# Reading a minibinder interface on a RelA/SpoT domain protein, edit by edit

## The surface being covered

The binder covers a broad, mixed patch of its target: two neighbouring helices with greasy spots between charged side chains, the edge of a sheet rich in arginine, and a loop at the far end. The target is a RelA/SpoT domain protein from Alloscardovia, and the sequence used may be just one domain of it. Proteins of this family are known for handling the alarmone (p)ppGpp in bacterial stress responses.

Target sequence: MTETASAAPSAAPESIYGPYRRAMERVRDSVIEALEQANARTKESTGYSLYEHVNTRIKSDESMREKCERKGLEANAYNALTRVRDAIGVRVVTRFIDDIELVVRELEQIEGVEVIEKKDYVFNAKLNGYRSYHVIASVRDPLNPASAYFVEVQIRTIAMDSWAALEHELKYKKGIKNQERIVAELKRCADELASCDMSMQTIRHLMDEAESE

Starting binder, 71 residues: QDFADLFFGGDDRRYREEDQQLAEIAAALLAALPSGNFVAFYAIMIANAEFFSRYLNRYWDEEDDYDDDDR

Modelled complex:
Amino acid sequence: MTETASAAPSAAPESIYGPYRRAMERVRDSVIEALEQANARTKESTGYSLYEHVNTRIKSDESMREKCERKGLEANAYNALTRVRDAIGVRVVTRFIDDIELVVRELEQIEGVEVIEKKDYVFNAKLNGYRSYHVIASVRDPLNPASAYFVEVQIRTIAMDSWAALEHELKYKKGIKNQERIVAELKRCADELASCDMSMQTIRHLMDEAESE
Amino acid sequence: QDFADLFFGGDDRRYREEDQQLAEIAAALLAALPSGNFVAFYAIMIANAEFFSRYLNRYWDEEDDYDDDDR
Repeated sequence: MTETASAAPSAAPESIYGPYRRAMERVRDSVIEALEQANARTKESTGYSLYEHVNTRIKSDESMREKCERKGLEANAYNALTRVRDAIGVRVVTRFIDDIELVVRELEQIEGVEVIEKKDYVFNAKLNGYRSYHVIASVRDPLNPASAYFVEVQIRTIAMDSWAALEHELKYKKGIKNQERIVAELKRCADELASCDMSMQTIRHLMDEAESE
Repeated sequence: QDFADLFFGGDDRRYREEDQQLAEIAAALLAALPSGNFVAFYAIMIANAEFFSRYLNRYWDEEDDYDDDDR
């Protein structure tokens, strides 16, 4: 890859990502393709899918500019892609808590992917009840492997993902009447859903032990 | 040609319908919660998993940014 001094630090007025958007899309697509292949292999070998859903997005220009401003950074491509690590987002939704670890292991085995950081919010839930497993990966552009881009991968169960959707709806689209009570009930729901996820995992393990007889 | 299409545009109608559907699901969840009907609550969440995933994907950039701090 050859860098040019005139292009790298500058953001185009219409896109914060400047000339790097196409490479970001290739990186996004390569991760998704690798995950789809892992899902297919897992289903073929075990009869069970590795995950239920995978979604992705590239953070919008508006949201990235806002995040740069919030972090005290000039809103340009360099900062958006090196100082902010979630410009490319991938979200993987699993059936069981233990499948989260399997997804992480599959990510670690993808050619051109290096896992930089792991954040366990599954067992270290946020104060509002949010649970998820976050991975920051550095992913090489398949057409220019000397260049790499950060991808934030969020891995969570169906229950964790559904709770996040419900929390977003109640936070942004409901009135603020009784807000303290609603927040407390959402937290309680998150804790109950986590308990249910643990119970489902236990049932899965007990069924596996029953088969050994 | 169609003034309604001109004013509302392509995807806005679809998002409005999804917002209404989520509100109905949330109401069902809130109705199940006080009874301690935990099985029903979990089942409603699982049954609507694909819808929740699509809804959350639409609003991803509006979500809280949990990685920027340790809150």

Every structure and every outcome below is computed, not measured in a lab.

In the starting model, most of the contact comes from the binder's long helix 3. Its Phe41, Tyr42 and Met45 lie against target Cys189, Leu193 and Cys196. Further along, Phe52 meets target Ser162 and Ala165, and Trp60 covers the strand residues from Asn55 to Arg57 and Gly89 to Arg91. An acidic tail then runs past target Lys67, Arg70 and Lys126. Helix 2 adds Leu22, Leu29 and Leu33 along the side.

## Helix 3 and the acidic tail

The first candidate carries the edits Ala49→Asn and Glu62→Ala, and its predicted binding is reduced, so the starting design remains the running best. Ala49 sits in helix 3 against target Ile158; Asn49 keeps that contact and adds a hydrogen bond to target His53. Glu62 begins with a hydrogen bond to target His168 and a backbone one to Tyr172, and Ala62 has neither. The lost polar contacts at 62 may outweigh the gain at 49, though the pair is not separated here.

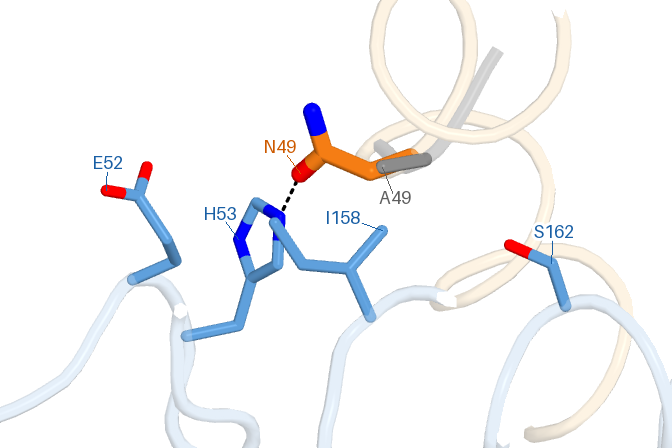
Close-up of Ala49→Asn, old side chain in gray and new one in orange, with target Glu52, His53, Ile158 and Ser162 in blue. Only one of the repeated predictions is pictured each time, with dashes for its possible hydrogen bonds; the discussion ignores those that don't recur across predictions.

Next come Leu33→Tyr, Asp67→Tyr and Asp70→Leu, together. Predicted binding is improved, and all three edits are carried forward. In helix 2, Leu33 packs against target Cys189, while Tyr33 forms a hydrogen bond to target Glu185 instead. Asp67 is paired with target Lys119 but also lies near the like-charged Glu152. Tyr67 gives up that pairing, packs on target Tyr130 and hydrogen-bonds to Glu167. Asp70 has no lasting contact; Leu70 rests on target Lys126 and Asn128. One likely reason is that an aromatic side chain at 67 can pack and hydrogen-bond without bringing a negative charge close to target acids.

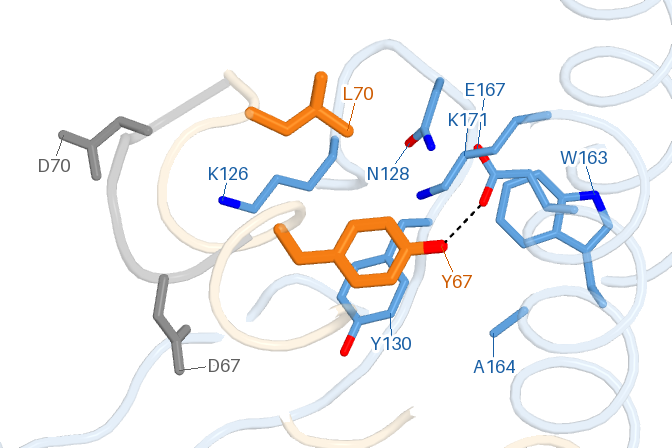
Close-up of Asp67→Tyr and Asp70→Leu, with the old binder laid onto the new pose and target Lys126, Asn128, Tyr130, Trp163, Ala164, Glu167 and Lys171 shown.

Glu63→Val and Asp68→Glu are the edits of the following candidate. It, too, has improved predicted binding over the running best and takes its place. Glu63 has a mixed position in helix 3, with a salt bridge to target Lys171 and a hydrogen bond to His168, but a like charge nearby in Glu167. Val63 keeps only the packing on His168. Glu68 holds the salt bridge to target Lys67 that Asp68 had, and is no longer close to Glu152. Both edits relieve a clash of like charges, which may be what helps. Elsewhere, the binder's Met45 gains contact with target Trp163 and a backbone hydrogen bond to Ser162.

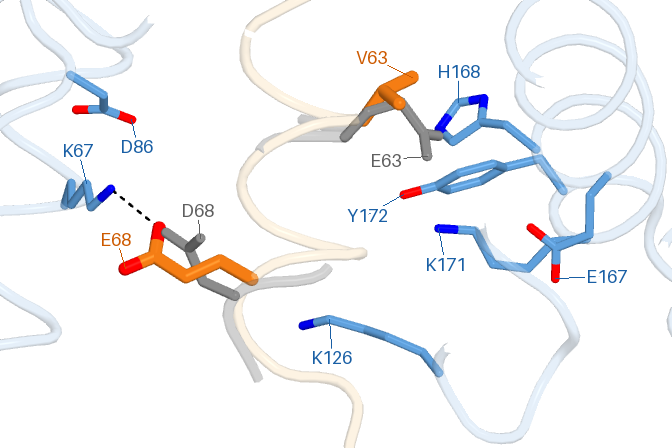
Close-up of Asp68→Glu and Glu63→Val, with target Lys67, Asp86, Lys126, Glu167, His168, Lys171 and Tyr172 shown.

With Glu50→Pro and Tyr59→Lys, predicted binding is improved again, and both edits join the running best. Neither new side chain explains this by its own contacts: position 50 has no lasting contact before or after, and Lys59 loses the packing that Tyr59 had on target His168. The one clear gain is at a distance, where the binder's Asp19 in helix 2 now forms a salt bridge with target Lys173. That pairing of opposite charges may contribute, but the model does not show how the edits bring it about.

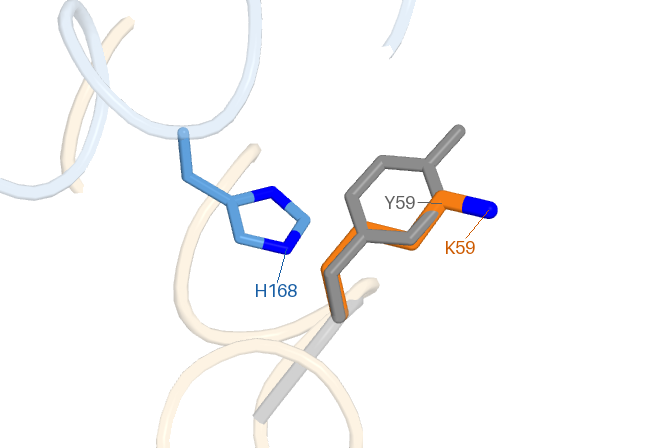
Close-up of Tyr59→Lys beside target His168.

## The helix face around Ser162 and Leu166

Asp19→Asn, Ala49→Ser and Phe52→Leu form the next candidate, whose predicted binding is sharply reduced; the running best stands. Asn19 has no charge to pair with target Lys173, so the salt bridge goes. Ser49 only grazes target Ile158 and Ser162, exactly as Ala49 does. Leu52 still packs on target Ser162, Ala165 and Leu166, but it is smaller than Phe and not aromatic, so it may fill that spot less well. The neighbouring Met45 loses its backbone hydrogen bond to Ser162, and Ile46 loses target Ala159. The three edits cannot be ranked from this result.

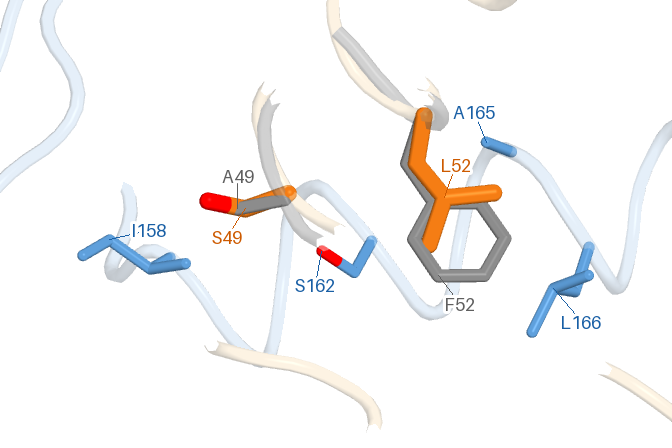
Close-up of Phe52→Leu and Ala49→Ser, with target Ile158, Ser162, Ala165 and Leu166 shown.

For Gln1→Met, Phe8→Glu and Leu22→Met, predicted binding is reduced, and nothing is carried forward. Residue 1 touches nothing in either form, and Phe8 has only a fleeting contact with target Lys174, which Glu8 lacks. Leu22 packs on target Glu169 and Lys173; Met22 shifts to Ala165 and Glu169. Helix 2 gains some greasy contacts with target Leu166 and Leu170, yet the Asp19 salt bridge to Lys173 and the Tyr33 hydrogen bond to Glu185 disappear. Losing those polar links is a plausible cost.

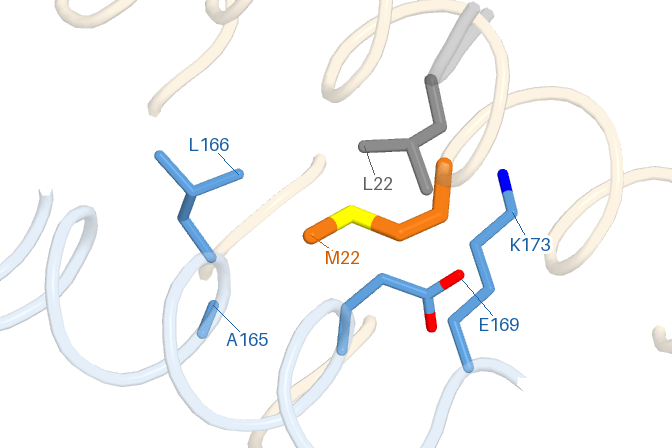
Close-up of Leu22→Met, with target Ala165, Leu166, Glu169 and Lys173 shown.

Ala49→Ser appears again, this time with Arg71→Pro, and predicted binding is essentially unchanged, so the running best is kept. Ser49 still makes only light contact, now reaching target His53 as well. At the end of the chain, Arg71 meets target Leu127 through a hydrogen bond between the two backbones and some packing, and Pro71 keeps both. The Arg charge has no partner here, which probably explains why its removal costs little.

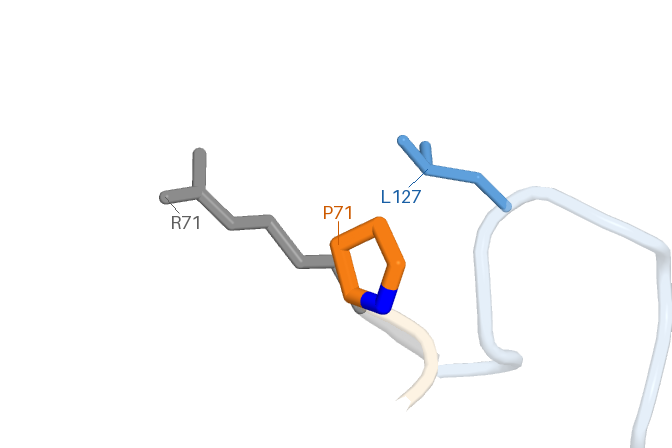
Close-up of Arg71→Pro beside target Leu127.

In the candidate with Asp2→Ser and Ile46→Met, predicted binding is reduced and the running best holds. Position 2 has no lasting contact in either form. Ile46, in the middle of helix 3, packs on target Ile158 and Ala159, whereas Met46 keeps only Ile158. The more flexible Met may suit this spot less well than the compact, branched Ile. The Asp19 salt bridge to target Lys173 is also lost, so the blame is not settled.

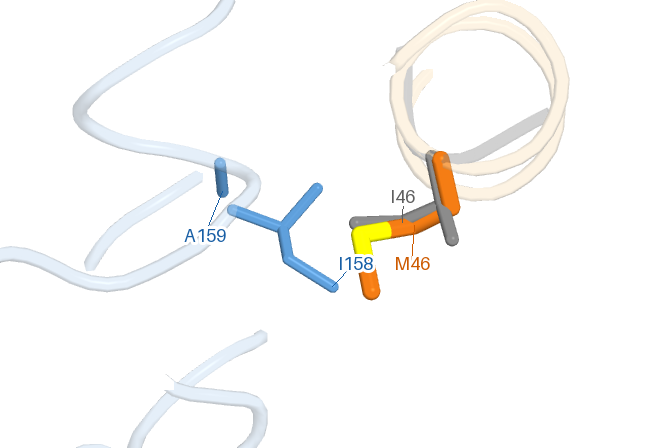
Close-up of Ile46→Met, with target Ile158 and Ala159 shown.

## The strand edge at Arg57 and Arg91

Asp19→Asn, Phe52→Met and Trp60→Gln are tried together, and predicted binding is sharply reduced; none is kept. Trp60 lies across target Asn55, Thr56, Arg57, Gly89, Val90 and Arg91. Gln60 touches only the two arginines, with a hydrogen bond to Arg91. A flat aromatic side chain can cover much more of this edge than a small polar one, a likely part of the loss. Asn19 again lacks the salt bridge, and Met52 no longer touches target Ala165, so Trp60 is not the only suspect.

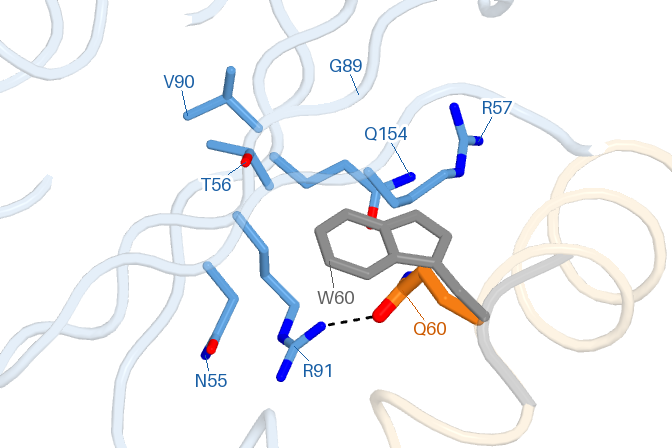
Close-up of Trp60→Gln, with target Asn55, Thr56, Arg57, Gly89, Val90, Arg91 and Gln154 shown.

Another candidate has Tyr33→Gln, Asp61→Ser and Tyr66→Phe. Here predicted binding is again sharply reduced, and the running best is unaltered. Asp61 is tied to target Arg57 by a salt bridge and to Ser60 and Ser63 by hydrogen bonds; Ser61 merely brushes past Arg57, Lys59 and Ser63. Phe66 still packs on target His168, Lys171 and Tyr172 but loses the hydrogen bonds Tyr66 makes to Glu167 and Lys171. Gln33 keeps its bond to target Glu185 and drops the one to Arg188. The common thread is lost polar contact, and the missing negative charge at 61 seems the plainest case.

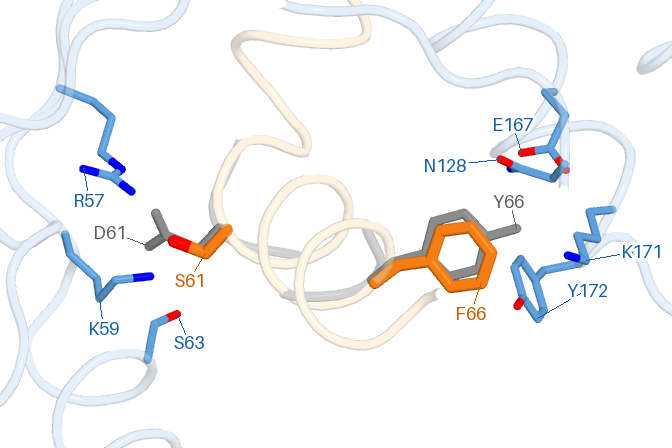
Close-up of Tyr66→Phe and Asp61→Ser, with target Arg57, Lys59, Ser63, Asn128, Glu167, Lys171 and Tyr172 shown.

Phe3→Tyr with Ala49→Ser gives reduced predicted binding, and the running best is retained. Residue 3 has no lasting contact with the target as Phe or as Tyr, and Ser49 grazes the same Ile158 and Ser162 as Ala49. Tyr55 gains a hydrogen bond to target Glu169, while Tyr66 loses its packing on Tyr172. These small shifts do not account for the result.

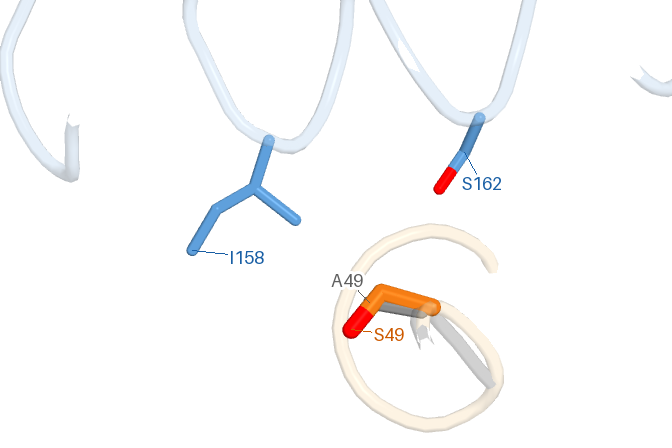
Close-up of Ala49→Ser, with target Ile158 and Ser162 shown.

## Phe52, Tyr67 and the tail loop

Phe7→Trp, Phe52→Leu and Tyr67→His make up a candidate with sharply reduced predicted binding, so all three are dropped. Trp7 packs on target Leu170 just as Phe7 does. Leu52 loses target Leu166. Tyr67 is packed against target Tyr130, Trp163 and Ala164, with side-chain hydrogen bonds to Glu167 and to the backbone of Ala164; His67 keeps Tyr130 and Glu167 but loses the rest. The smaller, more polar His probably fills this greasy spot less well. The Asp19 salt bridge is missing as well.

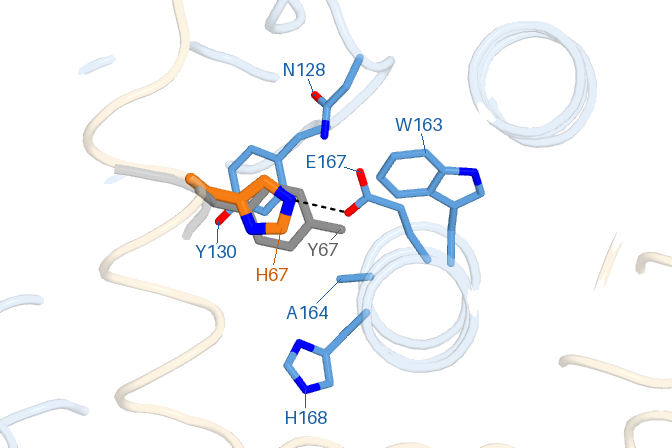
Close-up of Tyr67→His, with target Asn128, Tyr130, Trp163, Ala164, Glu167 and His168 shown.

When Phe52→Leu is combined with Tyr33→Leu and Leu70→Asp, predicted binding is about unchanged, and the running best stays in place. Leu52 keeps all three of its target neighbours, and Ile46 keeps target Ala159, although Met45 loses its backbone bond to Ser162. Leu33 gives up the hydrogen bonds to target Glu185 and Arg188 but still packs on Glu185. Asp70 exchanges a backbone bond to Lys126 for side-chain hydrogen bonds to Asn128. Gains and losses may simply balance.

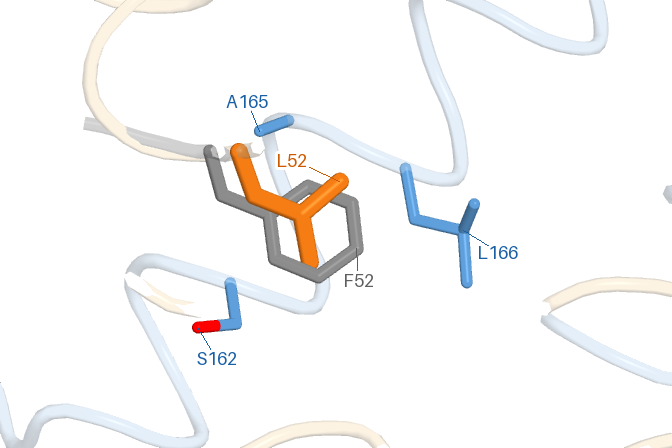
Close-up of Phe52→Leu, with target Ser162, Ala165 and Leu166 shown.

Ala4→Glu and Phe52→Leu follow, and predicted binding is sharply reduced, leaving the running best as it is. Residue 4 has no lasting contact in either form. Leu52 touches the same three target residues as Phe52, but around it Met45 loses its backbone bond to Ser162, and both Tyr42 and Ile46 lose Ala159. The smaller side chain may let this stretch of helix 3 settle differently, though an effect of Glu4 on the binder itself is not excluded.

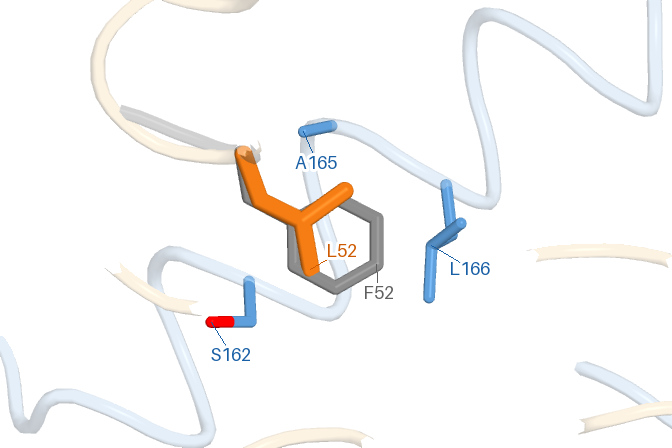
Close-up of Phe52→Leu from this second pairing, with target Ser162, Ala165 and Leu166 shown.

## The greasy stretch from Phe38 to Met45

Asp11→Glu and Met45→Lys leave predicted binding sharply reduced, and neither is carried forward. Residue 11 has no lasting contact before or after. Met45 is at the centre of the interface, packed on target Ser162, Trp163, Leu166 and Leu193, and Lys45 keeps only Leu193. A charged side chain is poorly suited to such a greasy site, which fits the size of the drop.

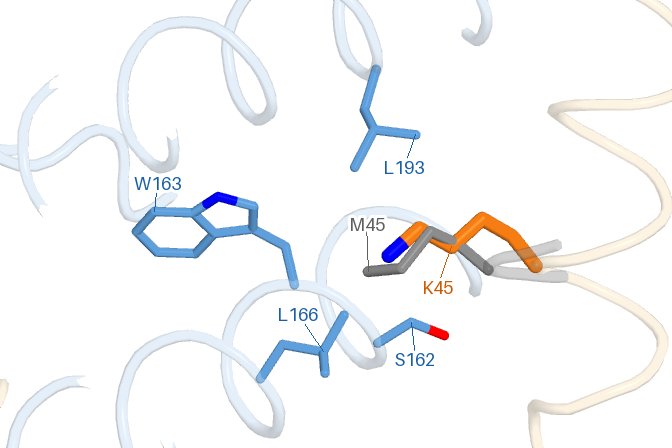
Close-up of Met45→Lys, with target Ser162, Trp163, Leu166 and Leu193 shown.

The candidate with Phe41→Met, Phe52→Met and Arg71→Pro also has reduced predicted binding, and the running best remains. Met41 keeps target Cys189 but loses Leu193. Met52 still reaches Ser162, Ala165 and Leu166, and Pro71 again preserves both contacts with Leu127. Two aromatic side chains are replaced by thinner, flexible ones, which may weaken the packing, but their shares cannot be told apart.

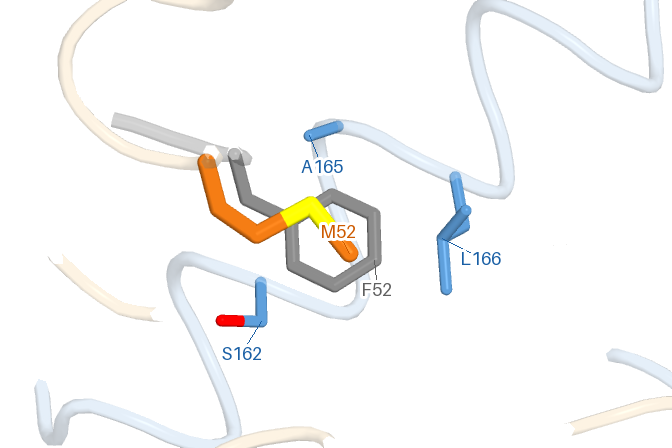
Close-up of Phe52→Met, with target Ser162, Ala165 and Leu166 shown.

Phe8→Tyr and Val63→Ile come next; predicted binding is reduced, and both are set aside. Tyr8 has only a glancing contact with target Lys173, and Ile63 packs on His168 as Val63 does. Away from the edits, Tyr55 loses its packing on His168, Tyr67 loses Trp163 and Leu70 loses Asn128. The extra bulk of Ile63 might disturb its surroundings, but the contacts leave this open.

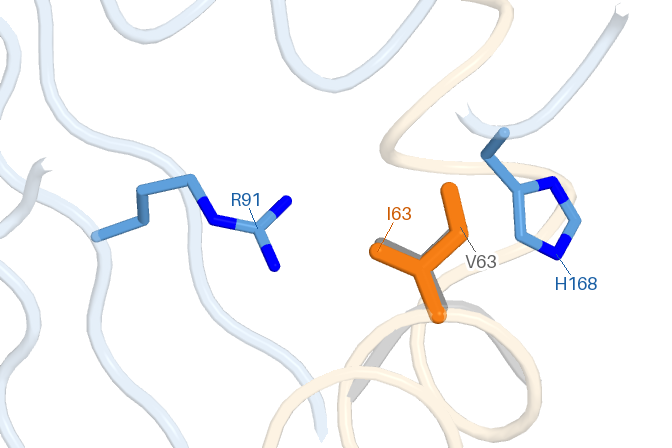
Close-up of Val63→Ile, with target Arg91 and His168 shown.

With Phe3→Tyr and Phe38→Met, predicted binding is reduced and the running best is not replaced. Tyr3 remains without lasting contact. Met38 keeps target Glu192 and even adds Leu193, so its own contacts do not explain the decline. The Asp19 salt bridge to target Lys173 is lost, and the missing charge pairing may matter.

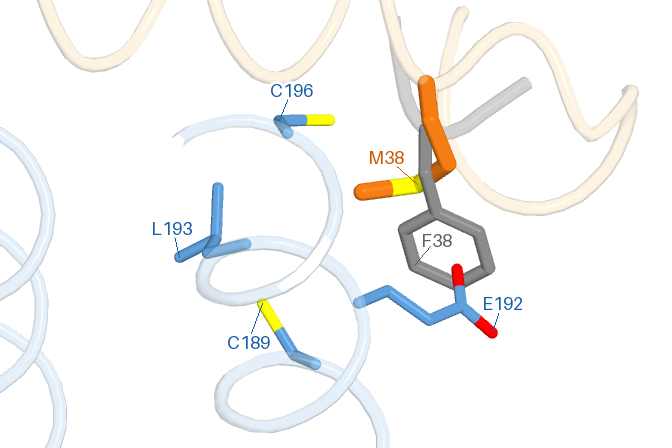
Close-up of Phe38→Met, with target Cys189, Glu192, Leu193 and Cys196 shown.

The overall best is therefore the candidate completed by Glu50→Pro and Tyr59→Lys, which also holds Leu33→Tyr, Glu63→Val, Asp67→Tyr, Asp68→Glu and Asp70→Leu. Its predicted binding is greatly improved over the starting design, and its modelled pose is a confident one.

Final binder: QDFADLFFGGDDRRYREEDQQLAEIAAALLAAYPSGNFVAFYAIMIANAPFFSRYLNRKWDEVDDYYEDLR

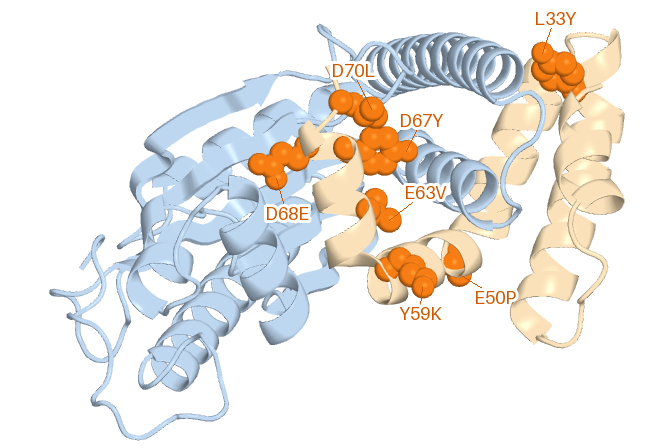
The whole final complex, with the target in pale blue, the binder in pale orange and the side chains that differ from the start as orange spheres.

## What this target wants from a binder

The predictions favor a greasy, well-filled centre. At 45, Met suits target Ser162, Trp163, Leu166 and Leu193, and a charged Lys is best avoided. Phe is the safer choice at 52: Leu or Met there comes with reduced predicted binding in every combination but one, where Leu52 is tolerated beside Leu33 and Asp70. Ile46 and Phe41 look worth keeping, on thinner evidence.

At the strand edge, a broad aromatic at 60 and an acid at 61 suit target Arg57 and its neighbours, though both were changed only alongside other edits. An acid at 19 can pair with target Lys173. Each candidate that loses this bridge has reduced predicted binding, but always with other changes present.

Toward the tail, Tyr67 combines packing on target Tyr130, Trp163 and Ala164 with a hydrogen bond to Glu167, and His looks like a weaker substitute. An acid at 68 can hold target Lys67. Near Glu167 and Glu152, extra negative charge is a risk to weigh, not a strict ban. Positions 33 and 70 seem more forgiving, since Leu33 and Asp70 together leave predicted binding unchanged, while Ser49 and Pro71 do the same as a pair.

Finally, several edits at residues with little or no target contact accompany a reduced prediction. Such positions are not automatically free to change, and testing edits singly would show which of them matter.